Target, a DUF3876 domain-containing protein from Paraburkholderia: MAVCAIATAVALSGCGQRDGEQFLGKWENAKRKETVEITKNGDSFLVADTHPNFAFGGLQTDKIPATYQSGVLQVATGFGTMNIGYDKAHDLLLMPTMGGTAELTRVK

Starting minibinder, 92 residues: GDDAEVAAFARFFGMLSSLISHYRDEAGGGVDEDEIREKVRARFLSIFKDEVELTSDLDDDEIEDLGEELFNQLRAAYETEPDAPKAYSLSQ

This is the structural model for those sequences.
Amino acid sequence: MAVCAIATAVALSGCGQRDGEQFLGKWENAKRKETVEITKNGDSFLVADTHPNFAFGGLQTDKIPATYQSGVLQVATGFGTMNIGYDKAHDLLLMPTMGGTAELTRVK
Amino acid sequence: GDDAEVAAFARFFGMLSSLISHYRDEAGGGVDEDEIREKVRARFLSIFKDEVELTSDLDDDEIEDLGEELFNQLRAAYETEPDAPKAYSLSQ
């Protein structure tokens, strides 16, 4: 019966892998006026990146699917893939940008 | 690809498409495509500079060079497949 109980607990726990849980939540960089919300959708993640629309004013939200692999979220686009990182020591989201890596802090 | 280049493409392609539509609508068919292209390019480079200045220590010449390279690549992608950034939506 202990084996069945262990298997039952594993089955209940195993519905969603814990891989990538460090990315979940809301993140911000006030200097960039940027907010990123990362949520889980089945076996993948959705990255909702809200930032200024410099062309027409206001805020713009881009929703980008991602998959967890080897400590990063991989974002696939029509132009290739990029990696969103996580700094565990400081609890920072690491977003690639044209000017380098932007650091975002978790919103509590 | 280079993560910085992919990030730039992901952010700026939708904006490029919107700028093209905007200036075509503004022109109402009375302006040639070369003039529309130059208005789009000038606006794109201005916005690119504003975005990159928030996140980098690059000087103005470096920003202009990167912006021109990005604009040329995105314009080429737009002319080939205007909907290119949709490649990997979440399934289901």

The site on the target combined two hydrophobic loops, around Phe54 to Phe56 and Thr77 to Gly80, with a stretch around Pro96 and Met98 and the charged residues Arg32, Glu34 and Asp49. The starting binder met it mainly through helices 1 and 2. Each mutant was compared with the parent sequence, the best design up to that point. All structures and binding effects were computed, and none was tested by experiment.

## Mutant 1: A8I+H22M

A8I+H22M came out behind in the prediction. In the parent's helix 1, Ala8 lay against target Met98 and His22 against target Phe56, but the mutant could not be placed reliably. Branched isoleucine may have crowded Met98, or methionine may have replaced the histidine ring poorly; the two effects were not separated.

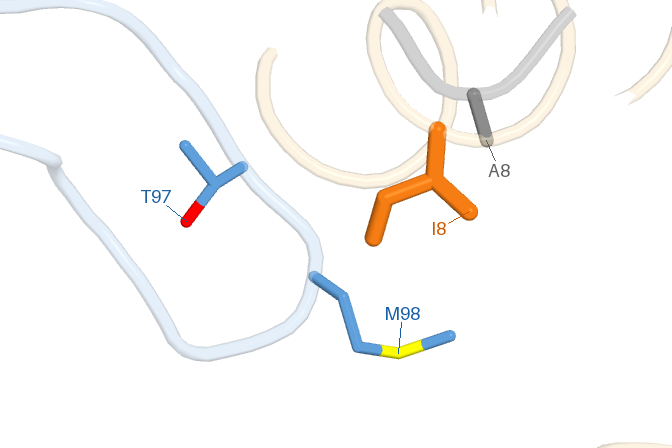
A8I near target Thr97 and Met98, with the old side chain gray, the new one orange and target residues blue. The close-ups each come from a single predicted structure, whose polar contacts are dashed; the text goes by what most predictions agree on, which may be fewer bonds.

## Mutant 2: A7Y+F48D

A7Y+F48D was expected to be a weaker binder, and its pose was uncertain. Binder Ala7 in helix 1 had rested on target Pro96, and binder Phe48 in helix 2 on target Met98. Either a bulky ring in place of a methyl group or a charge at a hydrophobic contact could have been responsible.

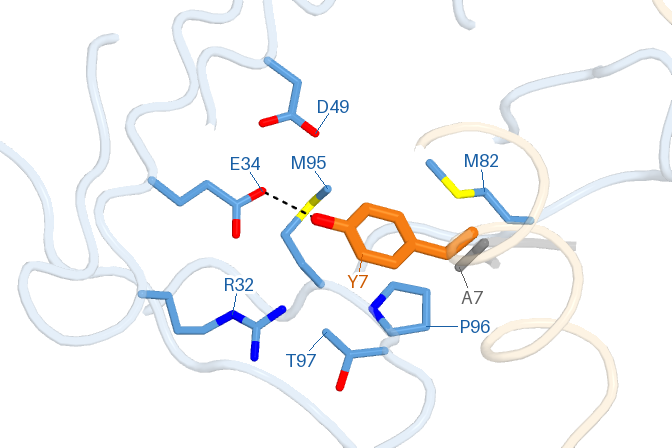
A7Y with target Arg32, Glu34, Asp49, Met82, Met95, Pro96 and Thr97.

## Mutant 3: L19K

L19K gave a predicted loss. Binder Leu19 in helix 1 had only grazed target Ala55 and Phe56, yet its replacement left no dependable model of the complex. Leucine may have suited this nonpolar spot in size and character, or supported the binder's own fold.

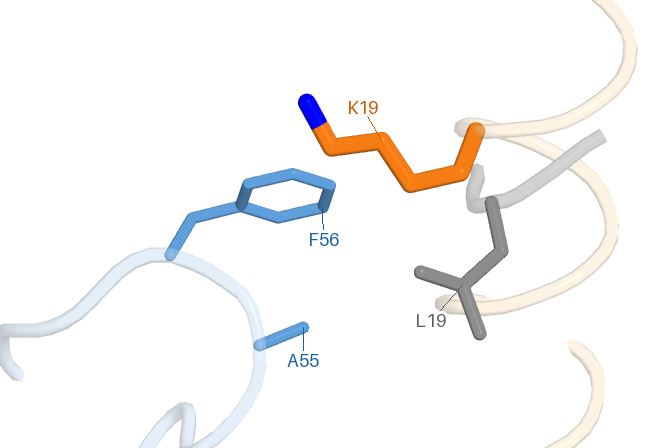
L19K beside target Ala55 and Phe56, with the mutant laid onto the parent's pose.

## Mutant 4: S18T

S18T left the prediction essentially unchanged. Threonine at this helix 1 position of the binder met target Phe56 as serine had, so the extra methyl group appeared to be tolerated. Elsewhere, binder Arg11 gained a hydrogen bond to target His51, and binder Tyr88 lost contact with target Thr77.

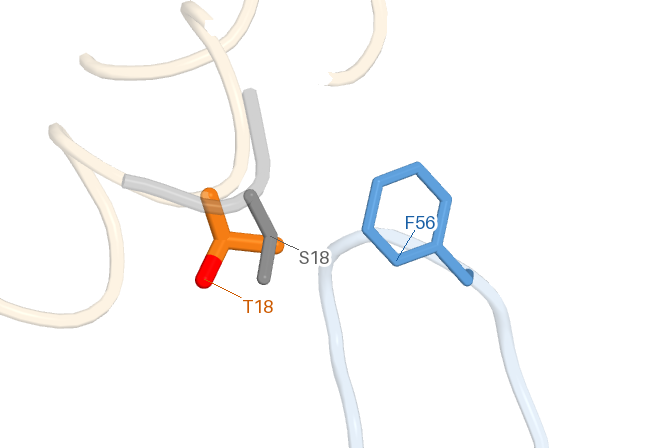
S18T beside target Phe56.

## Mutant 5: V6F+R11E

With V6F+R11E, the design fell behind in the prediction and had no reliable pose. In helix 1, binder Val6 had nestled among target Thr77, Phe79, Gly80, Thr81 and Met82, while binder Arg11 formed salt bridges with target Glu34 and Asp49. Phenylalanine may have been too large, and glutamate would be expected to repel those acids, but neither mutation was tested alone.

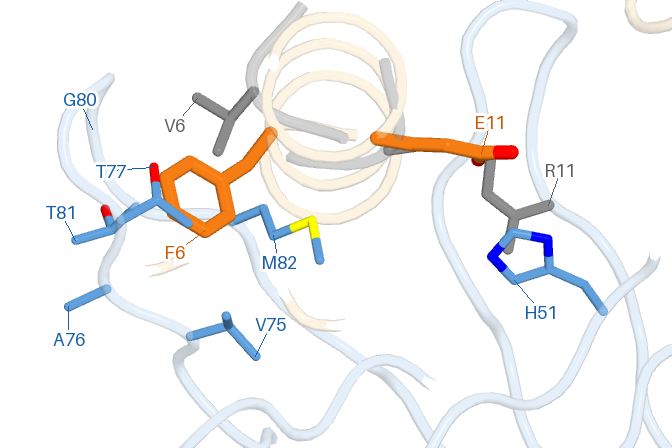
V6F+R11E laid onto the parent's pose, with target His51, Val75, Ala76, Thr77, Gly80, Thr81 and Met82.

## Mutant 6: L54V

L54V made no appreciable predicted difference. Binder Leu54 in helix 2 had brushed target Lys31 and Phe54, whereas the shorter valine made no consistent contact, suggesting that this marginal interaction contributed little. Binder Tyr88 again lost contact with target Thr77. The starting design remained the parent.

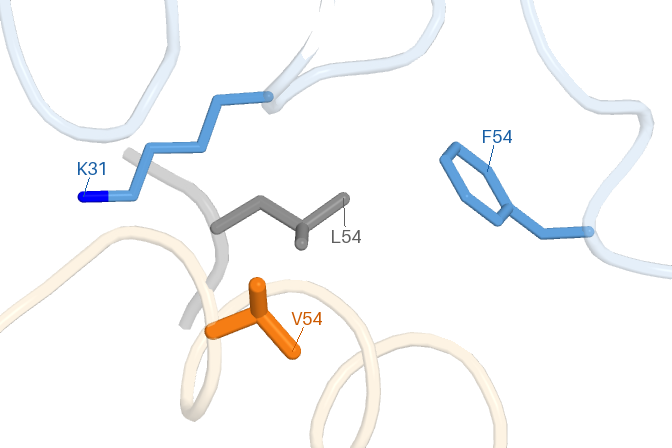
L54V near target Lys31 and Phe54.

## Mutant 7: L19W+F48M

L19W+F48M was expected to bind more weakly. The parent's Leu19 lay at the edge of target Ala55 and Phe56, and its Phe48 against target Met98; the mutant's placement was uncertain. Both new side chains were hydrophobic, so shape may have mattered as well as polarity, although the loss could not be assigned to either position.

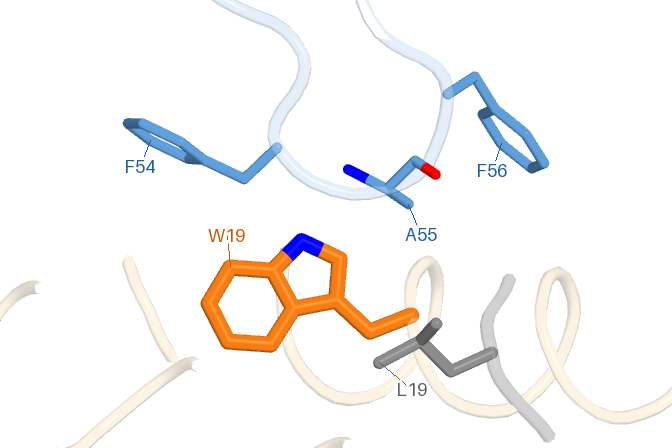
L19W with target Phe54, Ala55 and Phe56.

## Mutant 8: T55Y+A84L

T55Y+A84L came out ahead in the prediction and became the parent sequence. In binder helix 2, Tyr55 kept threonine's contact with target Arg32, offering a ring that can lie along an arginine side chain. In a binder loop, Leu84 reached target Gly78 and Phe79, where alanine had made no lasting contact. Binder Tyr88 also exchanged target Thr77 for Met82. Greater burial of nonpolar surface was a plausible cause, with each mutation's share unknown.

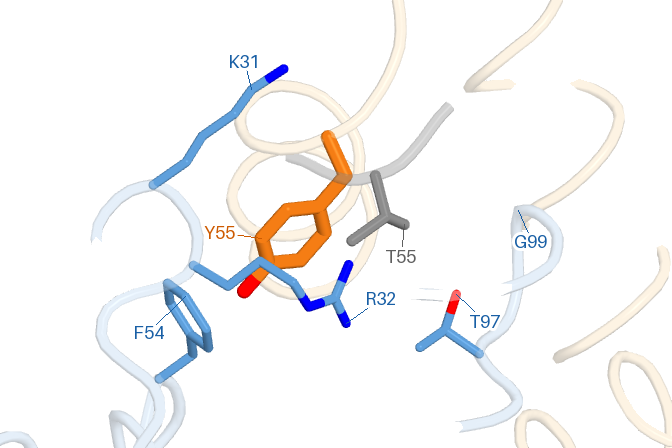
T55Y with target Lys31, Arg32, Phe54, Thr97 and Gly99.

## Mutant 9: Y88K+Q92L

Y88K+Q92L was level with the parent in the prediction. In the binder's tail, Tyr88 had touched target Asp62, Ile64 and Met82, and Gln92 had skimmed target Lys63; neither replacement held a contact. Binder Met15, Ser18 and Leu66 gained contacts while binder Ala10, Leu74 and Ala87 lost them. The tail's interactions thus appeared dispensable or readily offset.

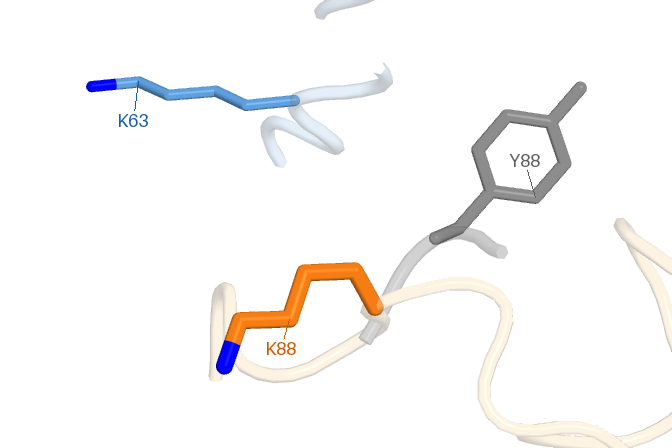
Y88K near target Lys63, with the parent binder laid onto the new pose.

## Mutant 10: Y88H

Y88H produced neither a predicted gain nor a loss. The binder's histidine lay against target Thr77 and Gly78 instead of Asp62, Ile64 and Met82, and binder Ala87 lost contact with target Thr77. As with lysine, the result suggested that this loop position needed no particular partner.

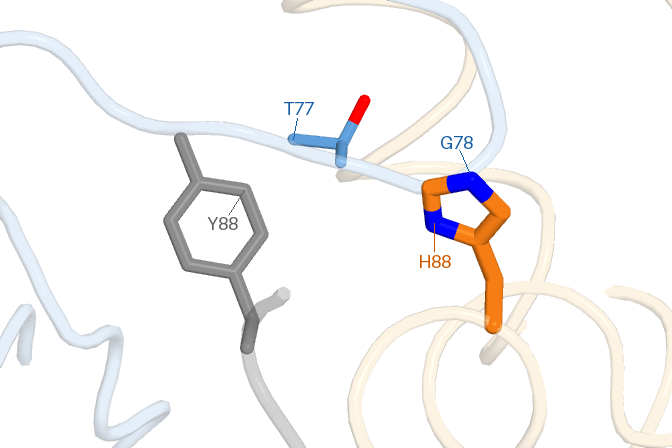
Y88H by target Thr77 and Gly78, with the parent binder laid onto the new pose.

## Mutant 11: I47A+E51A

I47A+E51A gave a large predicted gain and was carried forward. In binder helix 2, Ile47 had contacted target Phe54 and Ala55, and Glu51 target Phe54; both alanines still met Phe54. New contacts appeared in helix 1, from binder Ala4 to target Gly100 and from binder Met15 and Leu19 to target Ala55. Smaller, helix-favoring side chains may have let the target loop settle closer, and removing a charge beside its aromatic ring may also have helped. The mutations were tested only together.

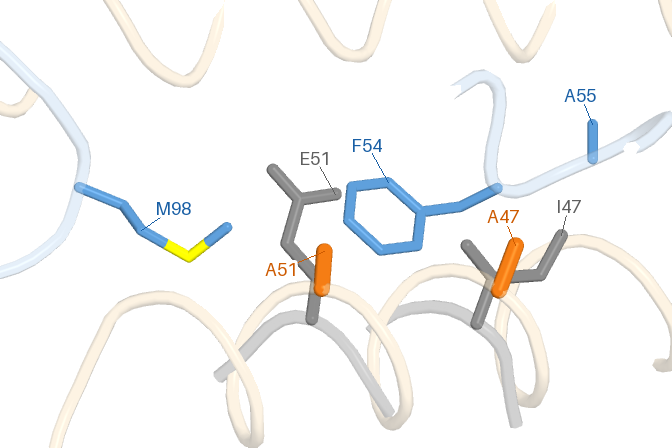
I47A+E51A with target Phe54, Ala55 and Met98.

## Mutant 12: V52G

V52G was expected to be a stronger binder and became the new parent. Binder Val52 in helix 2 had pressed against target Met98, which glycine scarcely reached, while binder Tyr55 gained a hydrogen bond to the backbone of target Arg32. Glycine usually destabilizes a helix, but here removing the side chain may have made room for that bond to form.

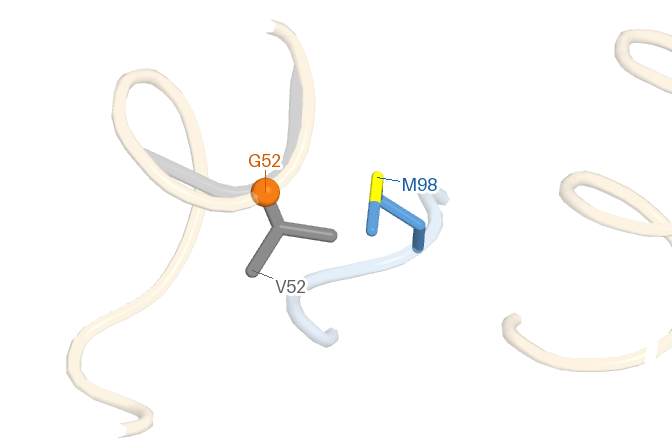
V52G beside target Met98.

## Mutant 13: F9R+S89A

For F9R+S89A, the prediction was about the same as for the parent. Binder Arg9 in helix 1 kept phenylalanine's contact with target Phe79, plausibly because arginine's long, flat-ended side chain can also lie against a ring. In the binder's tail, Ala89 remained as marginal to target Lys63 as serine had been.

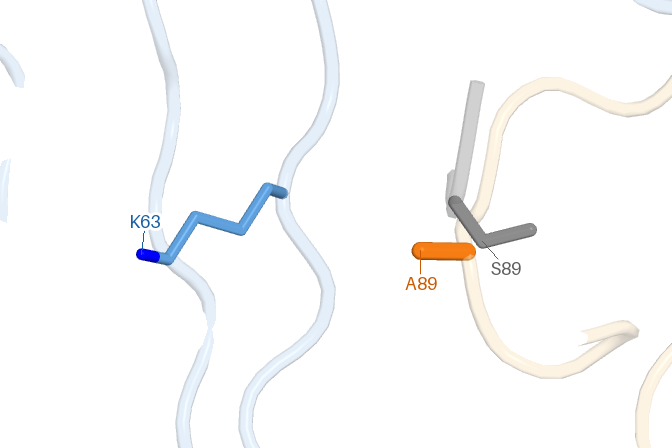
S89A near target Lys63.

## Mutant 14: G1M+D3N

G1M+D3N was neutral in the prediction. Met1 at the binder's terminus reached target Phe79, where glycine had no stable contact. At the start of helix 1, binder Asn3 kept aspartate's hydrogen bond to the backbone of target Asn83 and its contact with Pro96, while trading contact with Met82 for Asn83. The hydrogen bond apparently did not require a charge.

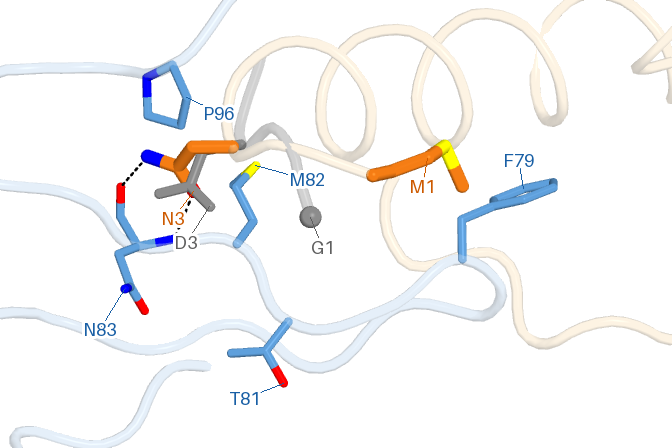
G1M+D3N with target Phe79, Thr81, Met82, Asn83 and Pro96.

## Mutant 15: A4E+V6I

A4E+V6I brought no clear predicted change. In binder helix 1, Glu4 met target Gly100 as alanine had, and Ile6 retained valine's contacts with target Thr77, Phe79, Gly80 and Met82. The hollow around binder position 6 seemed to accept a slightly larger aliphatic group.

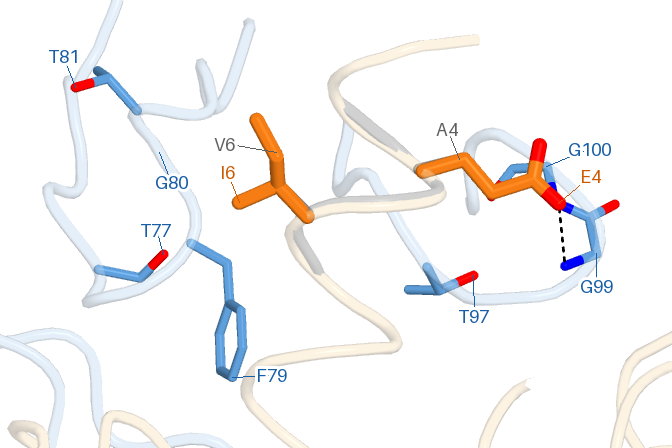
A4E+V6I with target Thr77, Phe79, Gly80, Thr81, Thr97, Gly99 and Gly100.

## Mutant 16: S91T

S91T matched the parent in the prediction. Neither serine nor threonine at this position in the binder's tail engaged the target consistently, which probably explained the lack of effect.

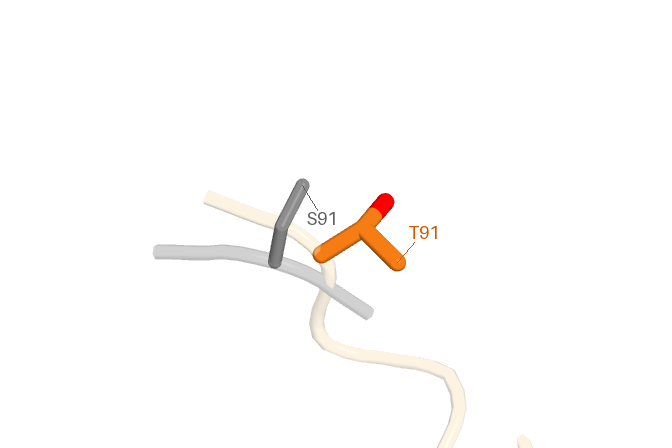
S91T, with no target residue close enough to be drawn.

## The resulting design

The best design was mutant 12, which carried I47A+E51A+V52G+T55Y+A84L. It came out far ahead of the starting design in the prediction, with a confidently modeled interface.

Final sequence: GDDAEVAAFARFFGMLSSLISHYRDEAGGGVDEDEIREKVRARFLSAFKDAGELYSDLDDDEIEDLGEELFNQLRAAYETEPDLPKAYSLSQ

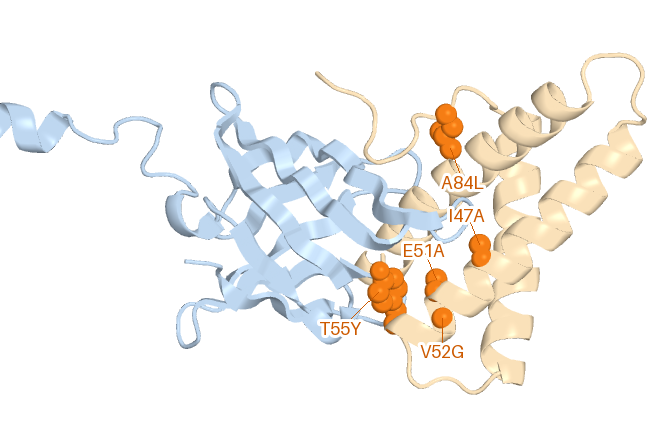
The final complex, with the target pale blue, the binder pale orange and side chains that differ from the start as orange spheres.

The predictions favored a largely nonpolar, closely fitting surface. On binder helix 2, this meant alanines at positions 47 and 51 against target Phe54, glycine at 52 near target Met98, and a tyrosine at 55 that touched both and hydrogen-bonded to the backbone of target Arg32. Leucine at binder position 84, introduced with that tyrosine, covered target Gly78 and Phe79.

The favored design also kept a hydrogen-bonding side chain at binder position 3 for target Asn83, a medium aliphatic one at 6 by target Phe79 and Met82, and alanines at 7 and 8 against target Pro96 and Met98. Binder Arg11 paired with target Glu34 and Asp49, binder Leu19 and His22 met target Phe56, and binder Phe48 met target Met98.

The predictions argued against lysine at binder position 19 and, less certainly because these changes came in pairs, against aromatic rings at 6 and 7, added bulk at 8 or 19, an acid at 11, and replacing His22 or Phe48. Changes to the binder's tail from position 88 onward offered no predicted advantage.